Mutating a minibinder against guanine deaminase

The surface that this 63-residue minibinder covers on bacterial guanine deaminase runs from the enzyme's first helix, across a largely nonpolar patch, to a strand and a tyrosine-rich segment. Every structure and outcome here is a computed prediction, with no binding measurement behind it.

Target sequence: MTNFIKRTIELATENVKQGGRPFACIITQNNVIVAEGTNQVAQTKDPTAHAEIVAIREATAKLKTEHLTDCEFFILAHPCPMCLAAMYYCSPLKVTFITTRDEYKKYYEDHRKYSEFSAIVRD

Starting binder: QFFEKPPKSDEQIILLFLAAALRNGSPEVRKRVLEYLDKNYGISPKESKKEIIEKIAERILNQ

Backbone model:
């Protein structure tokens, strides 16, 4: 458990060293890592290439199933709306996040329109 | 689904996001980050961005 949190921070740190954003996700099954993802948005210009999405795609391909019901997720930050929806479709057993946007926005600017977008969609 | 958050932010998380902000932040954000790192970690703002990020990464990974 603690090793997976440390690994998640390690992945995010290596991604920043390489010019990427500070976000990572690992997926475990029976305490074995089956997928590791880092945010690839800056590298690929794919706005959906969040660490969780990258890791889900790796895990489902490796396990040959769309259902991750016996898997645990470890993610650097509380997932955004897109990644929450992705988790709805793969149904993880448990999700652990290390920080939140409210905490990290004190040190790190991003351009998130989550509340504005949510208001538009509801109306 | 079951979401858990471990105990509050620690130095590793702060340093990680400061490194990211140094690389990708606005000039104003980068200036504040450099001042913080100099004051709190003795990391000279005259070092290259790459050197500063490597020092931060080392502190994160050695915790």
């Amino acid at each position: 458990m603690t090793n997976f949190i440390k690994r998640t921070i390690e992945l995010a740190t290596e991604n920043v060293k390489q010019g990427g954003r500070p976000f990572a996700c690992i997926i475990t099954q029976n305490n074995v890592i089956v997928a590791e993802g880092t945010n690839q948005v800056a590298q690929t210009k794919d706005p959906t290439a969040h660490a969780e999405i990258v890791a889900i795609r790796e895990a489902t391909a490796k396990l040959k199933t769309e259902h991750l019901t016996d898997c645990e997720f470890f993610i650097l930050a509380h997932p955004c709306p897109m990644c929450l929806a992705a988790m709805y479709y793969c149904s993880p057993l448990k999700v652990t996040f290390i920080t939140t946007r409210d905490e990290y926005k004190k040190y790190y600017e991003d351009h998130r329109k989550y509340s504005e977008f949510s208001a538009i969609v509801r109306d | 689904q079951f979401f858990e958050k471990p105990p509050k932010s620690d130095e590793q998380i702060i340093l990680l996001f400061l490194a990211a902000a140094l690389r990708n932040g606005s000039p104003e954000v980068r200036k504040r980050v450099l001042e913080y790192l100099d004051k709190n970690y003795g990391i000279s703002p005259k070092e290259s961005k790459k050197e500063i990020i490597e020092k931060i990464a080392e502190r994160i990974l050695n915790q």

The binder starts with its N-terminal tail along the target's strand, its first helix on the nonpolar patch, and its third helix beside target T13 and K17. Mutated positions always belong to the binder. Each round is built on and compared with the current lead, initially the starting design.

What comes of S to I at position 9, R to N at position 23 and N to S at position 24? The design ranks better and becomes the current lead. Binder I9 rests against target E103, where serine had no lasting contact. Binder N23 keeps arginine's hydrogen bond to the target V16 backbone but loses the one to K17, and binder S24 grazes target Y108. The added nonpolar surface may be what helps, though no mutation is tested alone.

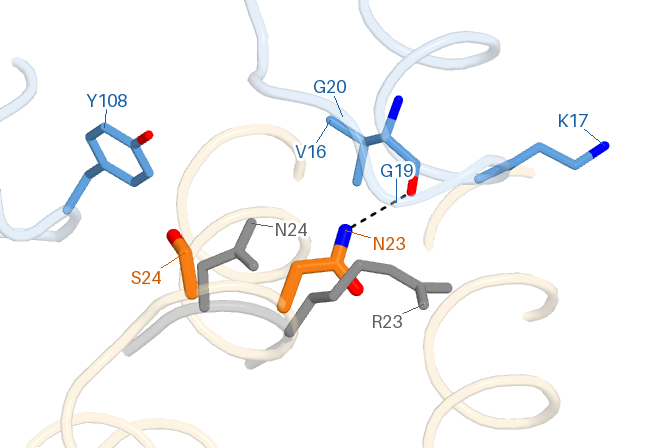
R to N at position 23 and N to S at position 24 near target V16, K17 and Y108, with old side chains gray, new ones orange and target residues blue. These views use one predicted model apiece and draw its polar contacts as dashes; a bond that most other predictions lack is treated as absent in the text.

How does the binder fare with F to Y at position 17, E to R at position 54 and A to P at position 57? It ranks far worse. Tyrosine hydrogen-bonds to target T99 but gives up phenylalanine's contacts with target F23 and L76. Reversing the charge at position 54 removes a salt bridge to target K17. Proline adds a contact with target T13 but may strain the third helix, so all three are suspects.

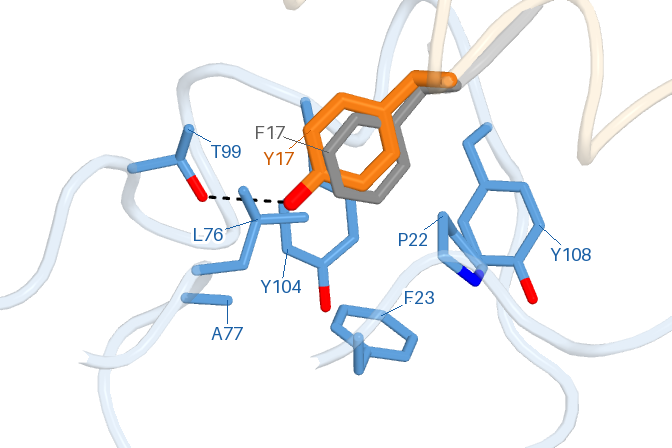
F to Y at position 17 among target F23, L76, T99 and Y104.

What about L to M at position 16, L to F at position 18 and S to G at position 26? This set is expected to hurt. Methionine trades target T13 and V16 for target I9, suggesting that an unbranched chain fills leucine's site less well. The larger ring at position 18 still reaches only target Y107, and glycine loses a faint contact with target E109.

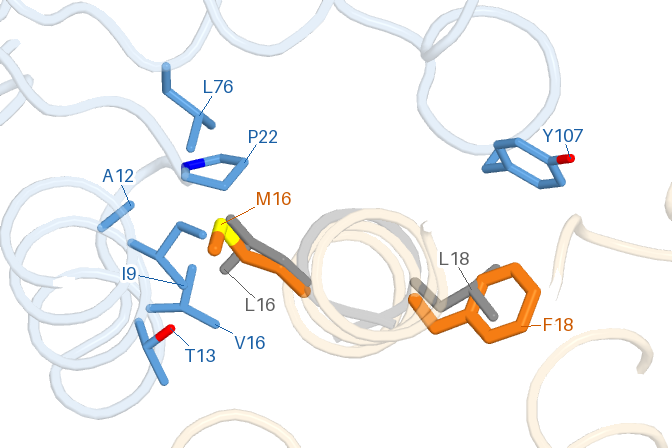
L to M at position 16 and L to F at position 18 near target T13, V16 and Y107.

Where do I to S at position 13, L to M at position 18 and L to K at position 61 leave the design? It ranks worse. Binder I13 lay against target I9, I98 and T99, whereas the small, polar serine only skims I98. Lysine loses leucine's contacts with target E10 and T13. Since methionine keeps target Y107, lost packing at the other two sites is the likelier cause.

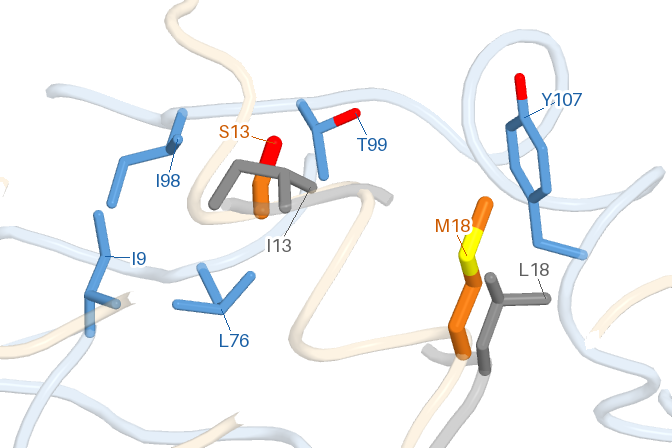
I to S at position 13 and L to M at position 18 near target I9, I98 and Y107.

What follows from E to S at position 4, P to N at position 6 and A to S at position 20? The ranking is about the same, and the current lead stays. Neither tail position holds a steady contact in the current lead or the variant. Binder S20 keeps target P22 but loses alanine's contacts with V16 and Y108. The pose shifts, and new backbone hydrogen bonds from binder Q1 to target V95 and F97 may compensate.

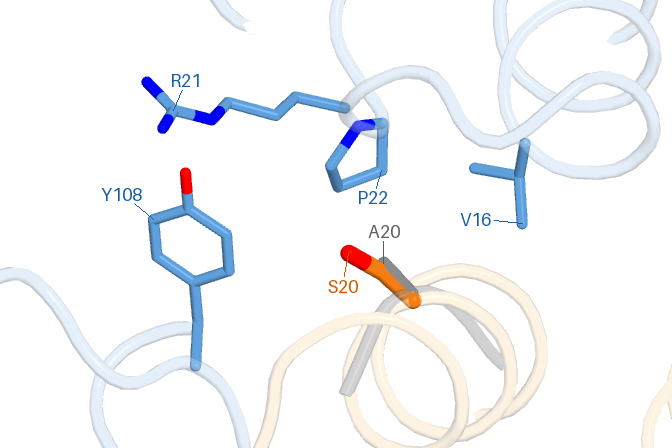
A to S at position 20 beside target V16, P22 and Y108.

How do I to V at position 9, I to A at position 14 and S to T at position 26 affect the ranking? They leave it about level and are not kept. Valine exchanges target E103 for glancing contacts with M1, I9 and I98, while threonine loses a light touch on target E109. Alanine still reaches target Y107, suggesting that position 14 does not need isoleucine's bulk.

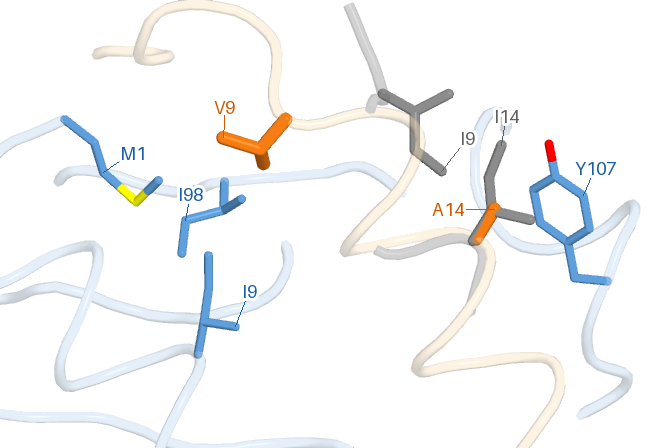
I to V at position 9 and I to A at position 14 near target I98 and Y107, with the old binder laid onto the new pose.

What happens with I to R at position 14, L to F at position 16 and A to M at position 19? The design ranks far worse. It cannot be placed reliably on the target, so its new contacts are unknown. Binder L16 sat among target A12, T13, V16, P22 and L76, with binder A19 just reaching target V16. Enlarging both could crowd that patch, though the arginine introduced beside target Y107 cannot be cleared here.

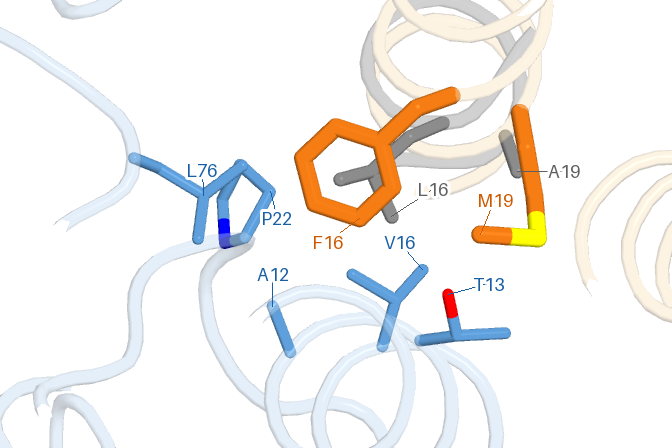
L to F at position 16 and A to M at position 19 near target V16, P22 and L76.

What is the effect of F to P at position 2, P to K at position 6, L to M at position 18 and A to G at position 20? There is little net change, so the current lead stands. The previously unengaged tail positions gain backbone hydrogen bonds to target V95 and F97, and methionine retains target Y107. Glycine, lacking alanine's methyl group, only brushes target V16, P22 and Y108. Gains and losses may cancel.

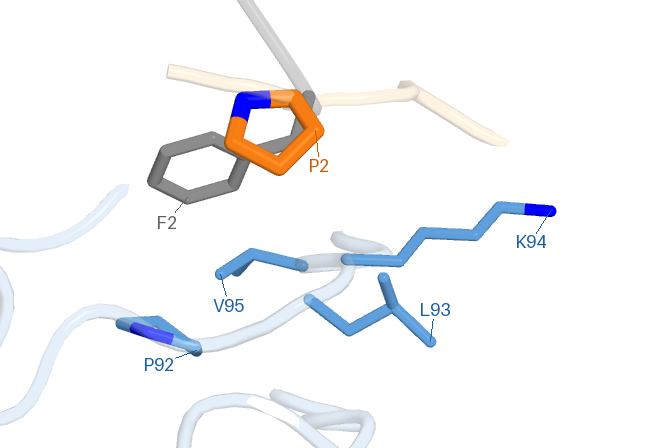
F to P at position 2 beside target L93, K94 and V95.

How does a round of E to W at position 4, L to N at position 16 and F to Y at position 17 turn out? It is expected to hurt greatly. Polar asparagine keeps only target T13 of leucine's partners, and tyrosine again bonds to target T99 while losing L76. Binder W4 gains backbone hydrogen bonds to target V95 and F97, but these apparently cannot offset added polarity on the nonpolar patch.

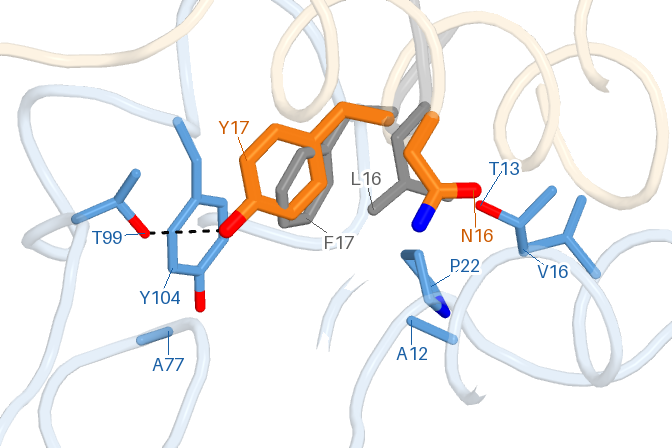
F to Y at position 17 and L to N at position 16 near target T13, P22 and T99.

What do I to G at position 14, A to F at position 21, A to Q at position 57 and L to K at position 61 bring? The result ranks far worse, with no trustworthy placement from which to read contacts. Previously, positions 14 and 21 lay by target Y107, and positions 57 and 61 against the target's first helix. Glycine can loosen a helix and larger replacements for alanine can clash, but these are guesses.

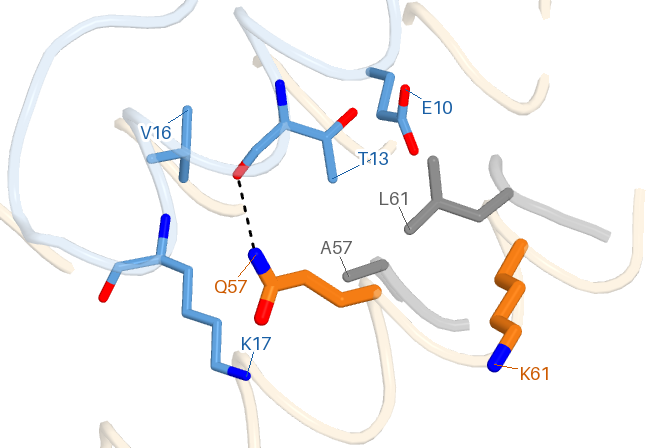
A to Q at position 57 and L to K at position 61 near target E10, T13 and K17.

How about L to I at position 18, A to F at position 19, A to Q at position 20 and L to F at position 61? Together they are expected to hurt badly. Isoleucine keeps target Y107 and both new rings meet target V16, but glutamine leaves target V16, P22 and Y108 for R21. Binder L16 also loses target L76, and binder N23 its hydrogen bond. The added bulk may unseat the binder's first helix.

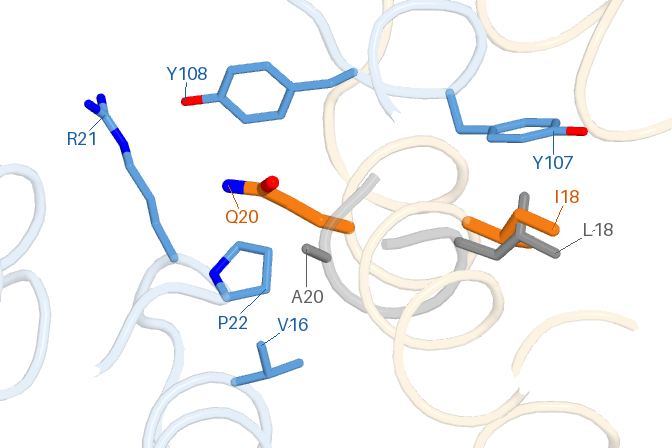
A to Q at position 20 and L to I at position 18 near target R21, P22 and Y107.

What results from I to R at position 14, A to N at position 20, V to M at position 29 and S to D at position 44? This design ranks better, and all four mutations pass into the current lead. The longer methionine adds target Y107 to valine's contact with E109, and arginine keeps target Y107. Binder N20 retains only target P22, while position 44 stays off the interface. The pose shifts, with binder Q1 bonding to the backbone of target V95 and F97. A similar tail shift brought no net gain in round five, so methionine's reach is a plausible but unproven contributor.

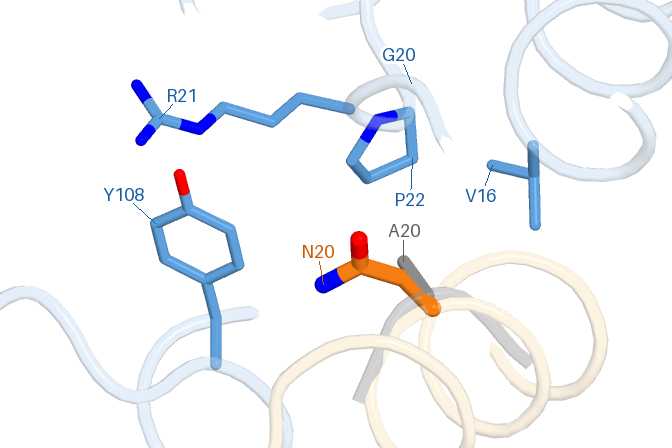
A to N at position 20 beside target V16, P22 and Y108.

How does this current lead respond to I to L at position 13, N to E at position 23 and E to D at position 54? The variant ranks far worse. Leucine keeps target I98 and T99 but loses I9 and L76, suggesting that side-chain shape matters here. Glutamate drops the hydrogen bond to target V16, and binder Q1 comes off the strand. Aspartate preserves the salt bridge to target K17, making it a less likely culprit.

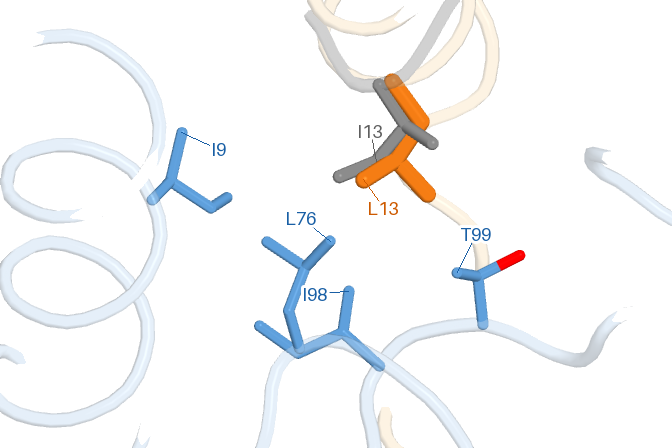
I to L at position 13 among target I9, L76, I98 and T99.

What is the outcome of F to I at position 3, R to K at position 14, S to L at position 24 and L to F at position 61? The combination is expected to hurt. Position 3 swaps target I5 for I98 but keeps its backbone hydrogen bond, and lysine holds target Y107. Position 24 moves from grazing target E109 to meeting R21, and binder F61 adds target E14. These contacts do not clearly explain the decline.

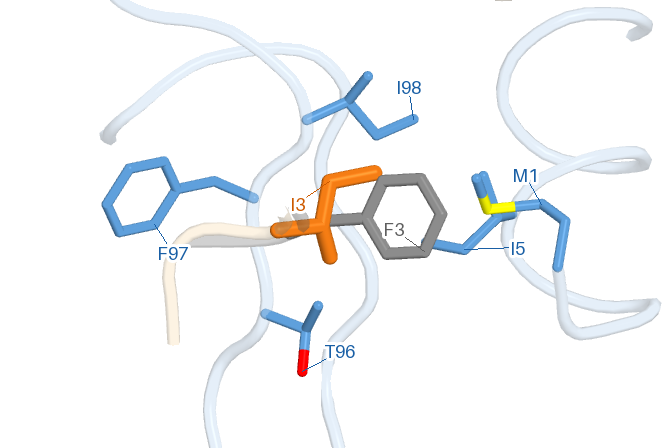
F to I at position 3 near target I5, F97 and I98.

Where does the binder land with I to E at position 9, L to F at position 16 and A to V at position 57? It ranks far worse, and its position on the target becomes uncertain. Phenylalanine at position 16 also featured in the unplaceable design of round seven, strengthening the suspicion that it is too large. A charge beside target I9, or a branched side chain against target K17, could contribute too.

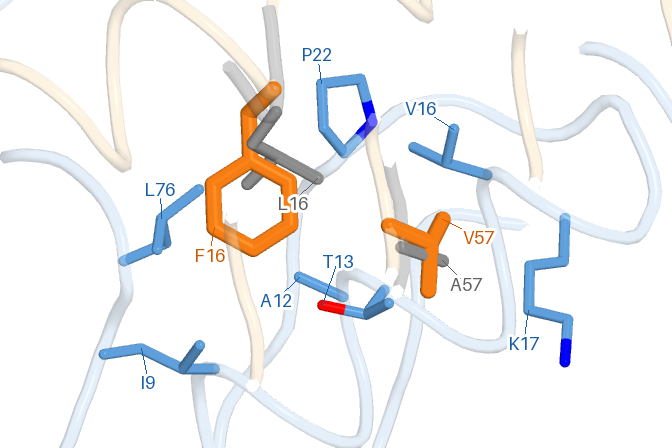
L to F at position 16 and A to V at position 57 near target V16, K17 and L76.

What changes with F to V at position 17, L to V at position 18, S to F at position 24 and I to V at position 53? These are expected to hurt severely. Binder V17 still touches target Y104, Y107 and Y108 but no longer reaches P22, F23 or L76, probably leaving a gap. Position 18 keeps target Y107, and position 53 moves from target K17 to V16. New contacts from binder F24 around target G20 do not rescue the design.

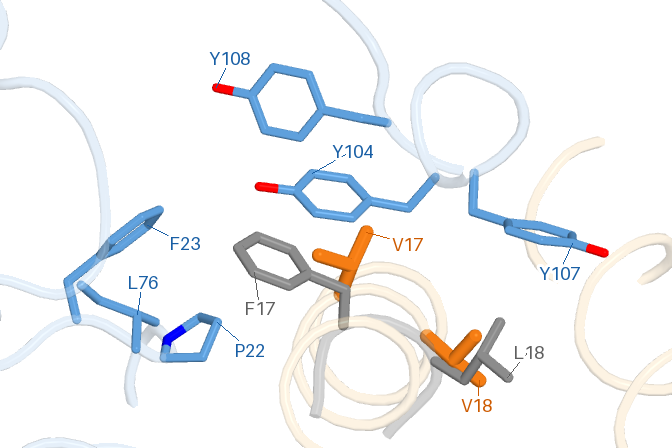
F to V at position 17 and L to V at position 18 near target F23, L76 and Y107.

How do I to L at position 9, L to M at position 16, M to I at position 29 and E to D at position 54 play out? The design ranks far worse. Binder M16 again loses target T13 and V16, while binder I29 loses target Y107 and scarcely reaches E109. Position 9 moves from target I9 to I98, and the tail rearranges. The salt bridge to target K17 survives, so disturbed packing seems the likelier explanation.

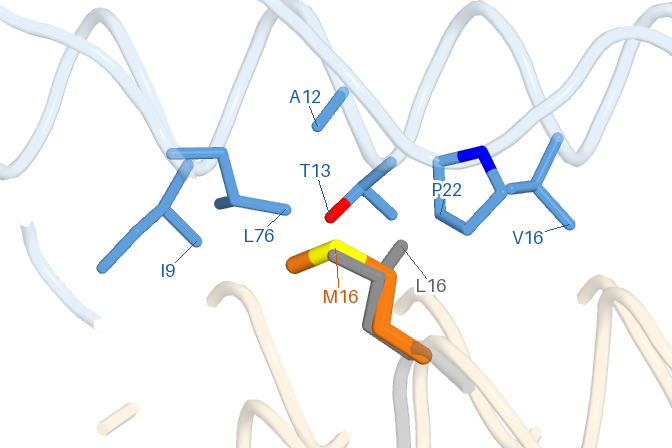
L to M at position 16 among target I9, T13, V16 and L76.

What of F to G at position 2, F to K at position 3, R to Q at position 14 and F to Q at position 17? They are expected to hurt a great deal. Binder F2 lay on target F97, T99, T100 and E103, and binder F3 met target I5 and F97, but neither replacement holds a contact. Binder Q17 keeps only target Y104, and binder Q14 hardly reaches target Y107. Removing these rings probably leaves much nonpolar surface uncovered.

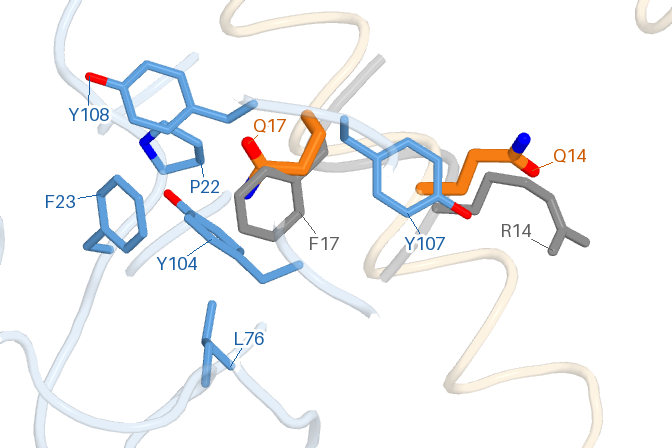
F to Q at position 17 and R to Q at position 14 near target F23, Y104 and Y107.

How does the ranking respond to F to A at position 2, N to S at position 20 and L to F at position 61? The variant ranks worse. Alanine loses all the ring's contacts, and binder Q1 loses its hydrogen bonds to target V95 and F97. Positions 20 and 61 keep their partners, which suggests, without proving, that binder F2 anchors the tail in this pose.

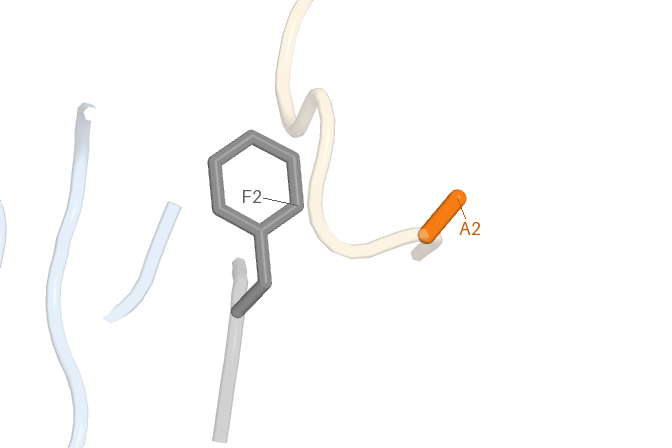
F to A at position 2, with the old binder laid onto the new pose and no target residue close enough to draw.

The best design overall comes from round twelve and ranks better than the start. It carries binder I9, N23 and S24 from the first round, together with R14, N20, M29 and D44, and its interface is predicted with confidence.

Final binder: QFFEKPPKIDEQIRLLFLANALNSGSPEMRKRVLEYLDKNYGIDPKESKKEIIEKIAERILNQ

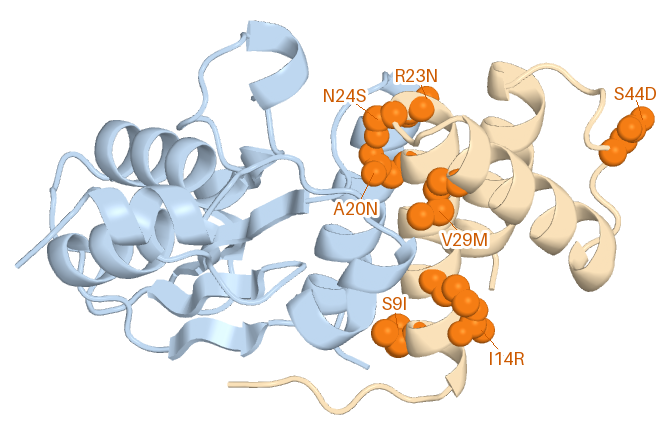
The final complex, with the target pale blue, the binder pale orange and side chains that differ from the start as orange spheres.

The predictions favor a closely fitted nonpolar center on the binder's first helix. That means isoleucine at position 13 against target I9, L76, I98 and T99, leucine at position 16 against target A12, T13, V16, P22 and L76, and phenylalanine at position 17 between target P22, F23, L76 and the tyrosines. Every round that alters one of these ranks worse, although always alongside other mutations.

Around that center, the favored design has asparagine at position 23 bonding to the target V16 backbone, methionine at position 29 reaching target Y107 and E109, an acidic residue at position 54 facing target K17, alanine at position 57 and leucine at position 61. Its tail pairs with the target strand, with phenylalanines at positions 2 and 3. Position 14 appears to accept isoleucine, alanine or arginine, and position 20 small residues up to asparagine. The predictions argue against adding polarity or changing shape at positions 13, 16 and 17, crowding positions 19 to 21, reversing the charge at position 54, and trading central packing for new contacts at the rim.